Designing a minibinder against Centruroides nucleoredoxin-like protein 2

This site on nucleoredoxin-like protein 2 from Centruroides posed a mixed chemical problem: a cluster of acidic side chains lay beside a largely nonpolar patch rich in proline and glycine. Carboxylates are costly to strip of water, whereas nonpolar surface benefits from burial, and an 89-residue minibinder had to accommodate both.

Target sequence: MNIISGSLVKRDKSQIQVNDALADAEIIGFYFSAHWCGPCRGFTPLLVSAYEEMKKLNYKFEVVFVSFDENEESLFDYMKESHGDWYALPYGSTDTEKLKKQFNIEGIPTLIILKKDGTLVNDDGVDDIEAKGAEAYKDWIK

Starting binder: MRELERELLRVKRILEREYGGDPEARKLVVISGRVAEQARLLVELGQEGDDDAWDYIVRRARNIARKAAKFNPRLARELAEVARRFVRQ

Folding the sequences together gives this model.
């Protein structure tokens, strides 16, 4: 995955290099979201449920949270309160603004679905998850 | 917001009845129902002052209209017109 570089963080604040974190992923979801965002708090549990079911099915889906939060504390509070055991861009990463521009992010929650080579599969992954849950993976990998 | 709910349910029913064999239409059927429910709950829970939730529902309704156009352009235009009335400045 060449769209982002450097390190990612987990909800326990541990760091891992992007290439190591995403090494086994076939499908990557960039989840644009924030703790202050009511609709995001409503959607996150659905994404967690789908993510966990995909793990049980051995689907190679990974999530990278791209935070719109106003500070690092809110980013981690949100992850600890309601996120799955996935990754985030570090607070203040320059990749955050690059991704917002590249995918024309106009509002949150937004879930951008890519193949591991960076090919855009679907820019409305929220709808996919809400309509199909874990079965959305089958559409994405085709 | 109740008018938007009603139009989303109308879109759901028509797409299901006339295009229910098409996988993309089935997705729109499900999403139209969910967004209609979000619109209903926004009113029932007294949350119409939550601008983020309001704008999100309107954005999703407009996206549904855009995607519905390949199945039924008139239905899509009607949904888009209703949704536009709820866009805030």
């Amino acid at each position: 995955m060449n769209i982002i570089s450097g390190s990612l963080v987990k909800r326990d604040k541990s760091q891992i290099q992007v290439n190591d974190a995403l090494a086994d992923a076939e499908i990557i979801g960039f989840y644009f979201s924030a703790h202050w965002c009511g609709p995001c708090r409503g959607f996150t549990p659905l994404l967690v449920s789908a993510y966990e079911e995909m793990k049980k099915l051995n689907y190679k889906f990974e999530v990278v949270f791209v935070s719109f939060d106003e500070n690092e504390e809110s980013l981690f509070d949100y992850m600890k309160e309601s996120h799955g055991d996935w990754y985030a861009l570090p607070y203040g990463s320059t990749d955050t603004e690059k991704l917002k521009k590249q995918f024309n992010i106009e509002g949150i929650p937004t879930l951008i679905i890519l193949k591991k080579d960076g090919t855009l599969v679907n820019d409305d992954g929220v709808d996919d998850i809400e309509a199909k849950g874990a079965e959305a993976y089958k559409d994405w990998i085709k | 917001m109740r008018e938007l709910e009603r139009e989303l349910l109308r879109v759901k029913r028509i797409l299901e009845r006339e295009y229910g064999g098409d996988p993309e239409a089935r997705k729109l059927v499900v999403i139209s129902g969910r967004v209609a429910e979000q619109a209903r709950l926004l009113v029932e829970l007294g949350q119409e002052g939550d601008d983020d939730a309001w704008d999100y529902i309107v954005r999703r309704a407009r996206n549904i209209a855009r995607k519905a156009a390949k199945f039924n352009p008139r239905l899509a235009r009607e949904l888009a017109e209703v949704a536009r009335r709820f866009v805030r400045q």

Residues below belong to the binder unless identified as the target's. On helix 2, K27, V30, I31 and R34 faced the target's D127, D128, E130 and A131. On helix 3, Y56 and R59 met the target's P39 and P109 region, while R60 and K67 paired with its acids. All structures and effects on binding were computed, and none was tested experimentally. Each round edited the best design so far, called the baseline.

1. With I31→A + E37→K, the complex was predicted to be far less stable than with the starting baseline. I31 had rested against the target's D127, E130 and A131, while E37, also on helix 2, had no lasting contact. The variant could not be placed reliably. Alanine may have left a gap, though the charge reversal could also have contributed.

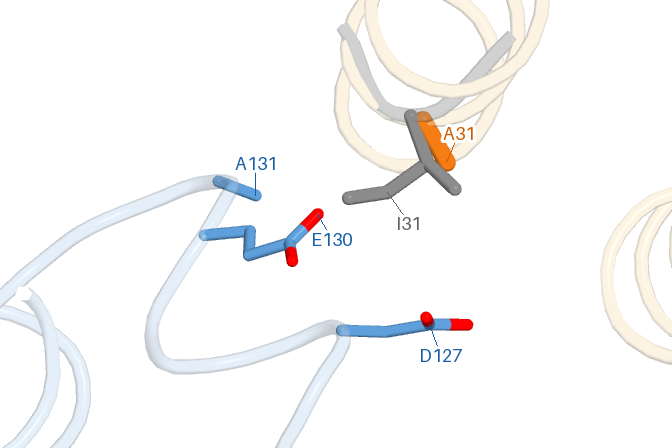
I31→A overlaid on the earlier pose near target D127, E130 and A131, with the old side chain gray, the new one orange and target residues blue. These views use one predicted model apiece and draw its polar contacts as dashes; some don't hold up in repeat predictions, and the text doesn't count them.

2. V30→F + R59→L sent predicted binding sharply down from the baseline. V30 had touched target A131, and R59 had lain against target G107 and hydrogen-bonded to the backbone of target P109. No dependable pose emerged. A leucine side chain cannot make that bond, and phenylalanine may have been too bulky.

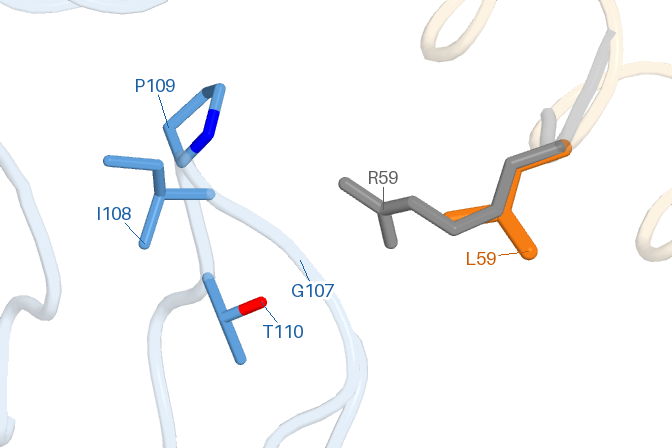
R59→L overlaid on the earlier pose beside target G107, I108, P109 and T110.

3. Carrying Y56→M + R60→E, the binder was predicted to be much weaker than the baseline. Y56 had covered target P39 and P109, and R60 had formed salt bridges with target D127 and E130. The new binding mode was uncertain, but putting an acid beside those acids while removing an aromatic ring offered a plausible explanation.

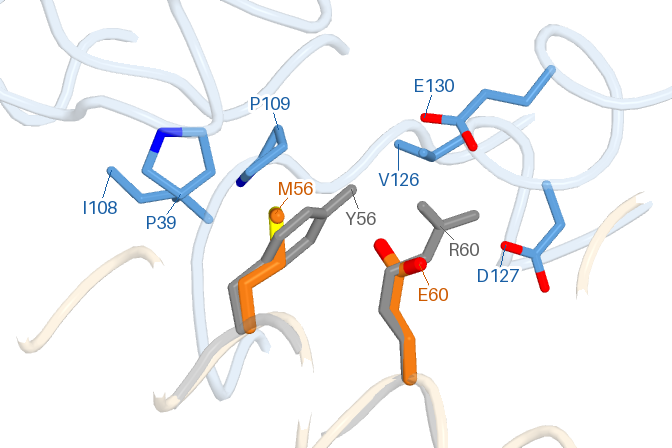
Y56→M + R60→E overlaid on the earlier pose near target P39, P109, D127 and E130.

4. Relative to the baseline, K27→A + R59→Y made a poorer predicted binder. Alanine gave up K27's contacts, including a salt bridge to target D128. Y59 lay against target P39 and P109 without arginine's backbone hydrogen bond. The pose shifted: Q38 gained a hydrogen bond to target E130, but I31 lost contact with target E130 and A131. The gains apparently did not cover the losses.

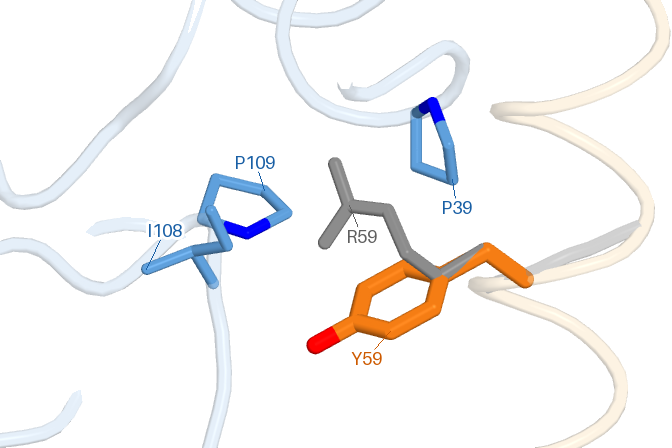
R59→Y near target P39, I108 and P109, with the old binder overlaid on the new pose.

5. Given K27→M + Y56→H, the variant was expected to bind far less well than the baseline. It found no convincing placement. Methionine lacked the charge that had paired K27 with target D128, and histidine offered the target's prolines a smaller, more polar ring. Either could have been responsible.

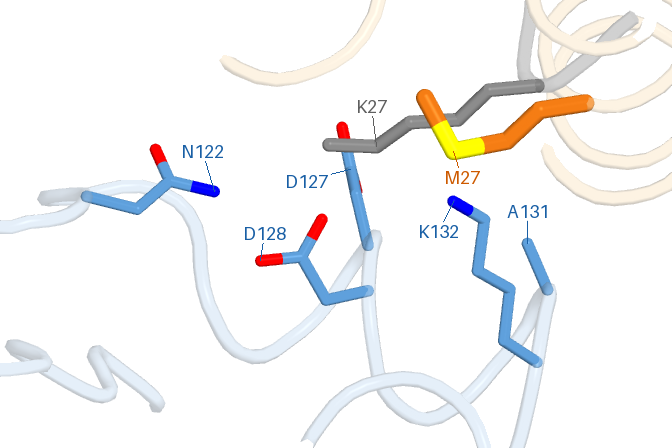
K27→M near target D127, D128, A131 and K132.

6. Variant V30→W + D52→L was modeled as a severely compromised binder. V30 had sat against target A131, while D52 on helix 3 had only grazed target W36 and P39. No trustworthy pose remained. As in round 2, a large ring at position 30 may have crowded the interface, although neither round tested that alone.

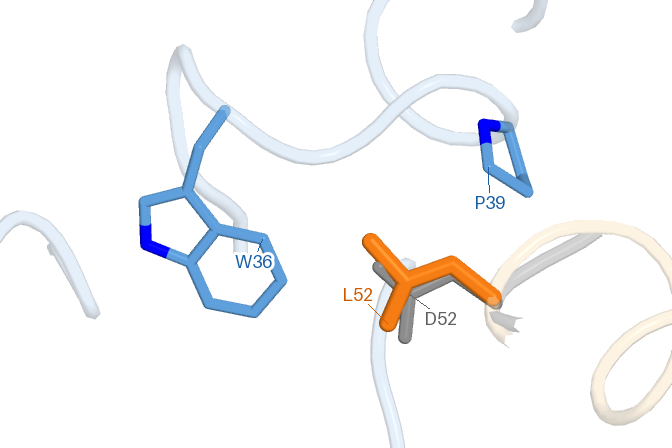
D52→L overlaid on the earlier pose beside target W36 and P39.

7. Once the binder acquired R34→N + N63→K, the computed complex was less stable. R34 had leaned on target E130 and bonded to its backbone, whereas the shorter N34 made only a hydrogen bond to that residue. On helix 3, previously unengaged position 63 gained a salt bridge to target D124, but R59 lost its bond to target P109. An added ion pair did not guarantee a net gain.

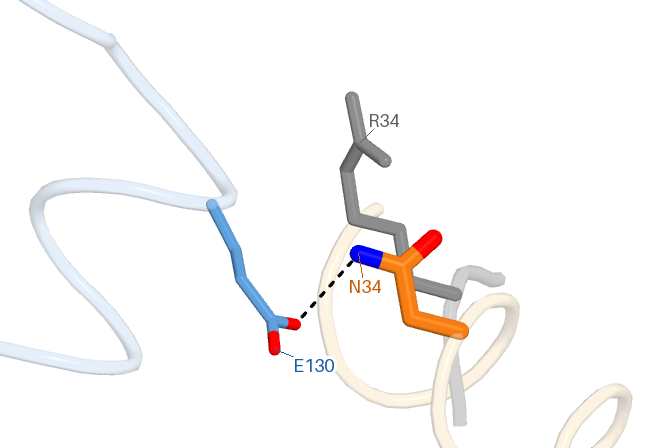
R34→N beside target E130.

8. Y19→A + R59→W raised predicted binding, and this variant became the baseline. Position 19 on helix 1 had no persistent target contact before or after. W59 exchanged arginine's contacts for packing against target P39, P109 and V126, a nonpolar surface chemically suited to a broad indole ring. Elsewhere, R34, Q38 and D52 engaged target A131, E130 and R41, respectively, while Y56 left target P109 and R60 lost its bridge to target E130. Better nonpolar burial was a reasonable inference, though the two edits were not separated.

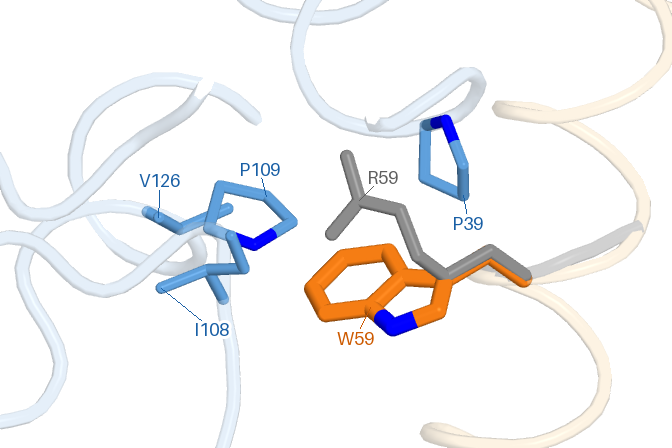
R59→W near target P39, P109 and V126, with the old binder overlaid on the new pose.

9. Against the new baseline, K27→R + K67→N made a far poorer predicted binder. R27 preserved the salt bridge to target D128, but N67 lost lysine's bridges to target D124 and D127. Removing positive charge beside those acids was the most visible change and a possible cause.

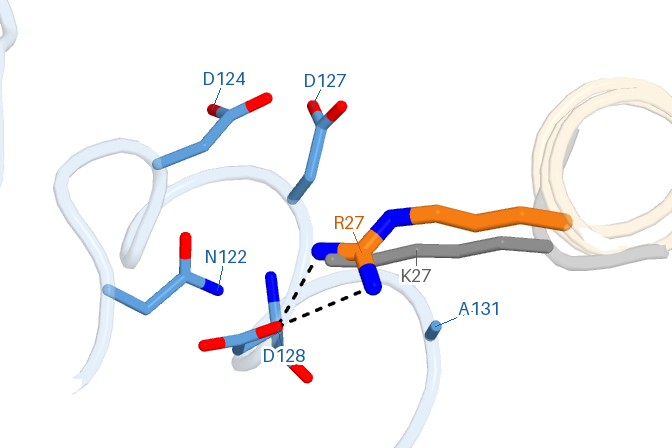
K27→R near target D124, D127 and D128.

10. Given R34→Y + N63→M, binding was expected to fall well short of the baseline. Y34 touched target L46 and E130 but lacked arginine's hydrogen bonds to the backbone of target E130 and A131. M63 lost a glancing contact with target D127. R60 regained its bridge to target E130, yet Q38 lost its bond there and Y56 left target L46, suggesting disruption beyond the edited positions.

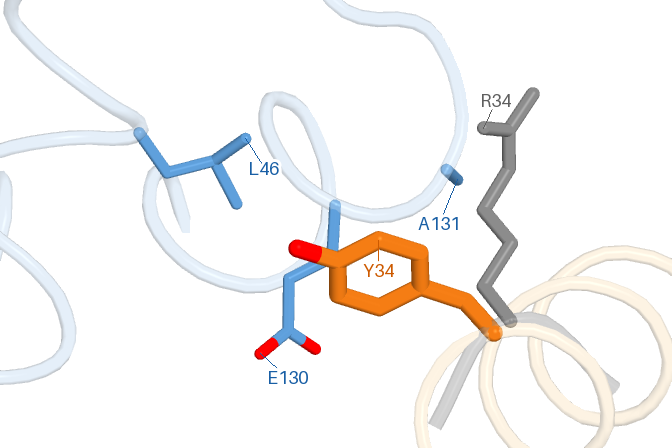
R34→Y near target L46, E130 and A131.

11. With I31→V + Q38→K, the variant was expected to bind about as well as the baseline, and it was not kept. The smaller V31 merely brushed target D127, E130 and A131, while K38 on helix 2 replaced a hydrogen bond to target E130 with a salt bridge. The effects may have canceled, or both may have been small.

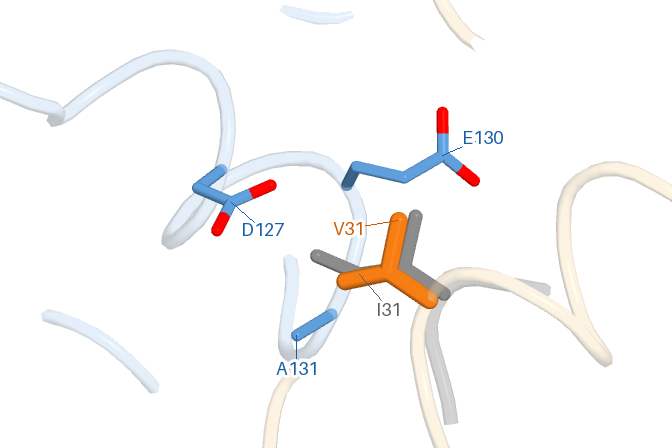
I31→V near target D127, E130 and A131.

12. Variant Y56→D + W59→V was predicted to be a badly impaired binder. In the baseline, Y56 nestled against target G42, F43 and L46 and hydrogen-bonded to target E130, while W59 covered the target's prolines. Without those rings there was no reliable pose, probably because a short acid and a small aliphatic group could not cover the same nonpolar surface.

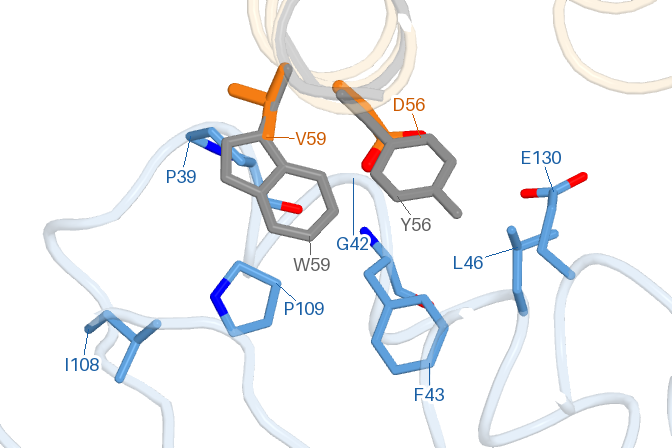
Y56→D + W59→V overlaid on the earlier pose near target P39, F43, L46, P109 and E130.

13. With K27→W + W59→T, the complex was computed to be much less stable. The binder adopted a different pose, with T59 disengaged. W27 abandoned target D127 and D128 for target S49, A50, I129, K132 and G133, adding backbone hydrogen bonds. Those extensive contacts apparently could not replace the earlier arrangement around W59.

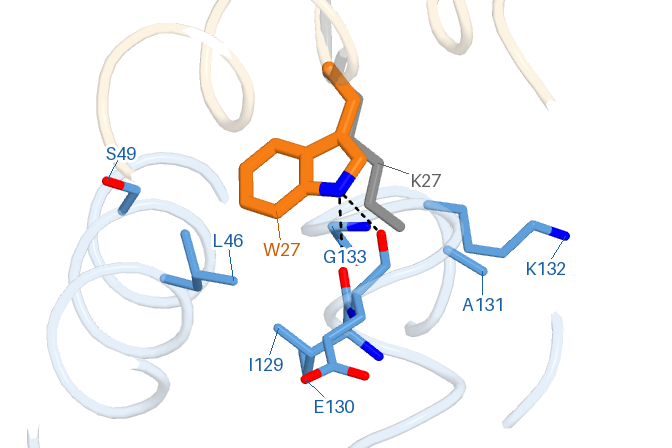
K27→W near target S49, I129, K132 and G133, with the old binder overlaid on the new pose.

14. K27→H + Q38→T took predicted binding far below the baseline. H27 still touched target D127 but made no bridge to target D128, and T38 lost glutamine's hydrogen bond to target E130. Both replacements may have lacked the reach, and R60's renewed bridge to target E130 did not compensate.

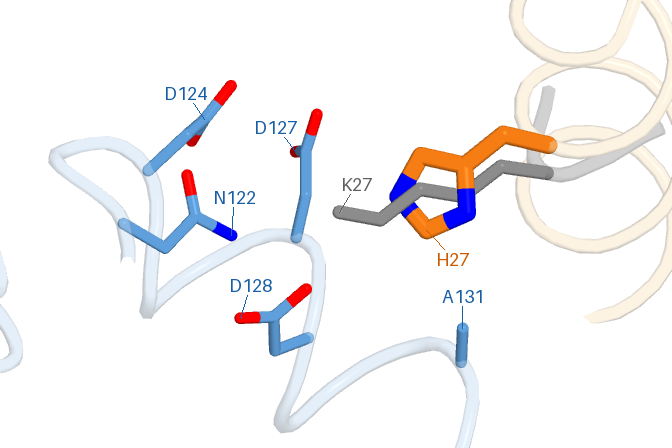
K27→H near target D124, D127 and D128.

15. Carrying I31→R + R62→Q, the binder was predicted to be stronger, and it became the baseline. R31 traded isoleucine's packing for salt bridges with target D124 and D127, while position 62 on helix 3 stayed out of contact. R34 gained a bridge to target D127, and R60 one to target E130. Lost were K27's bridge to target D128, V30's contact with target A131 and R34's bond to the backbone of target E130. Net charge was unchanged, so the pair may have helped by moving positive charge to where the acids were.

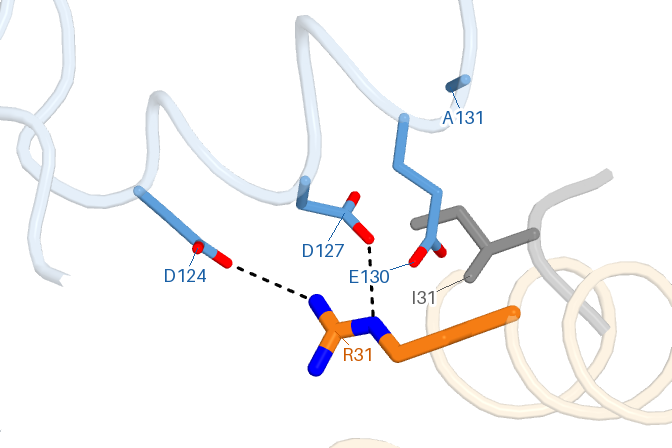
I31→R near target D124, D127, E130 and A131.

16. Relative to that baseline, R34→K + D52→E made a much poorer predicted binder. R34 had bridged target D127 and E130, and D52 had paired with target R41. Both edits conserved charge, yet no credible pose resulted. Side-chain length or hydrogen-bonding geometry presumably mattered at one or both positions.

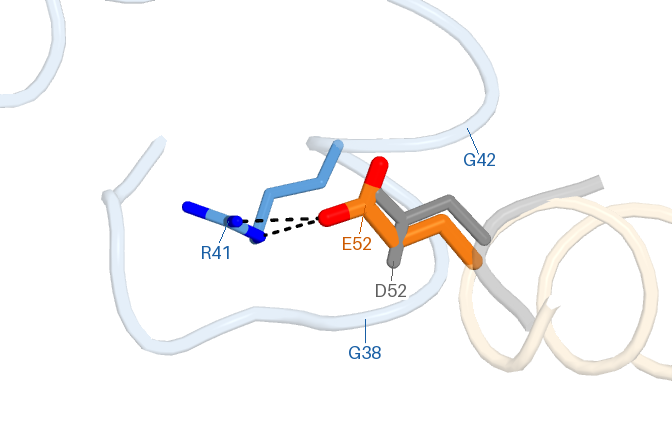
D52→E near target G38, R41 and G42.

17. Given R31→E + A53→G, binding was expected to fall far behind the baseline. E31 replaced the bridges to target D124 and D127 with a negative charge close to the latter. Position 53 skimmed target G42 either way. Repulsion was a likely contributor, and glycine may also have loosened helix 3.

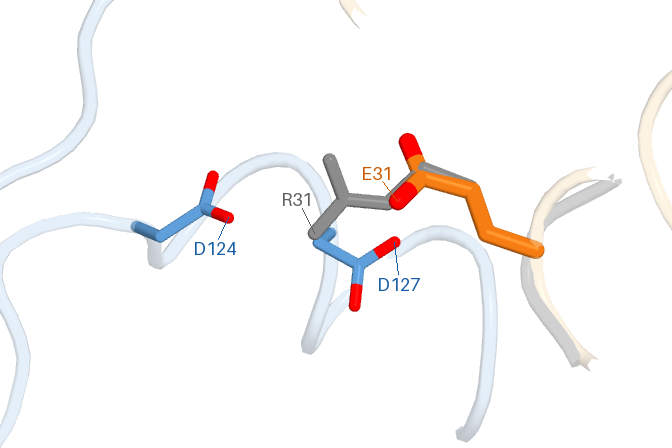
R31→E beside target D124 and D127.

18. Variant S32→T + N63→Q was modeled as roughly equivalent to the baseline, which was retained. Neither position 32 on helix 2 nor position 63 on helix 3 held a target contact before or after, consistent with these mild edits having little effect.

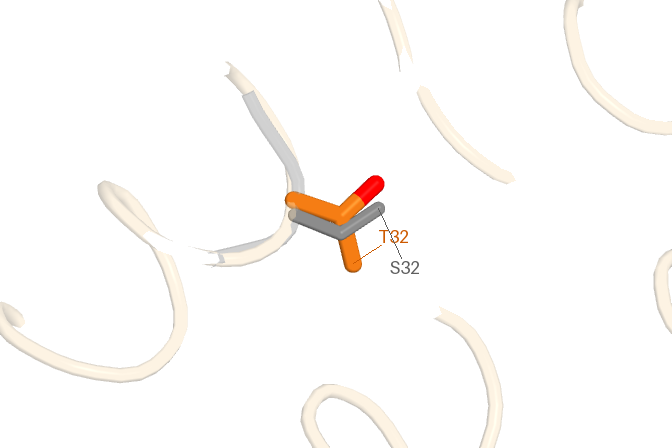
S32→T, with no target residue near enough to be drawn.

The best design came from round 15 and carried Y19→A + I31→R + R59→W + R62→Q. It was predicted to bind far better than the start, with a confidently modeled interface.

Final binder: MRELERELLRVKRILEREAGGDPEARKLVVRSGRVAEQARLLVELGQEGDDDAWDYIVWRAQNIARKAAKFNPRLARELAEVARRFVRQ

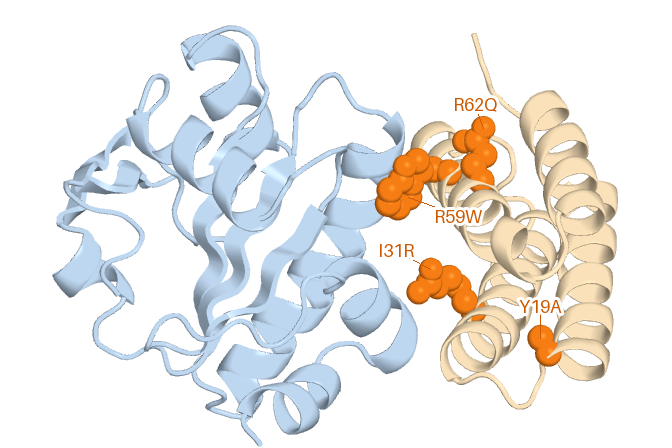
The whole final complex, with the target pale blue, the binder pale orange and side chains that differ from the start as orange spheres.

For the target's nonpolar patch, the predictions favored large aromatics: W59 over target P39, P109 and V126, and Y56 against target G42, F43 and L46. For the target's acidic D124, D127 and E130, they favored arginines at 31, 34 and 60, supported by a long hydrogen-bond donor at 38. At the edge, D52 paired with target R41 and D55 lay against target G38 and P39, although R88 remained a like charge near target R41.

Since edits came in pairs, the cautions for individual positions were inferences. The predictions disfavored acids at 31 or 60, small replacements for the aromatics, bulky rings at 30, and substitutions for R34. Variants that replaced K27 or K67 also fared poorly, though neither lysine was among the final contacts. Overall, the modeled site preferred broad rings over its nonpolar surface and positive groups with the reach and geometry to meet its acids.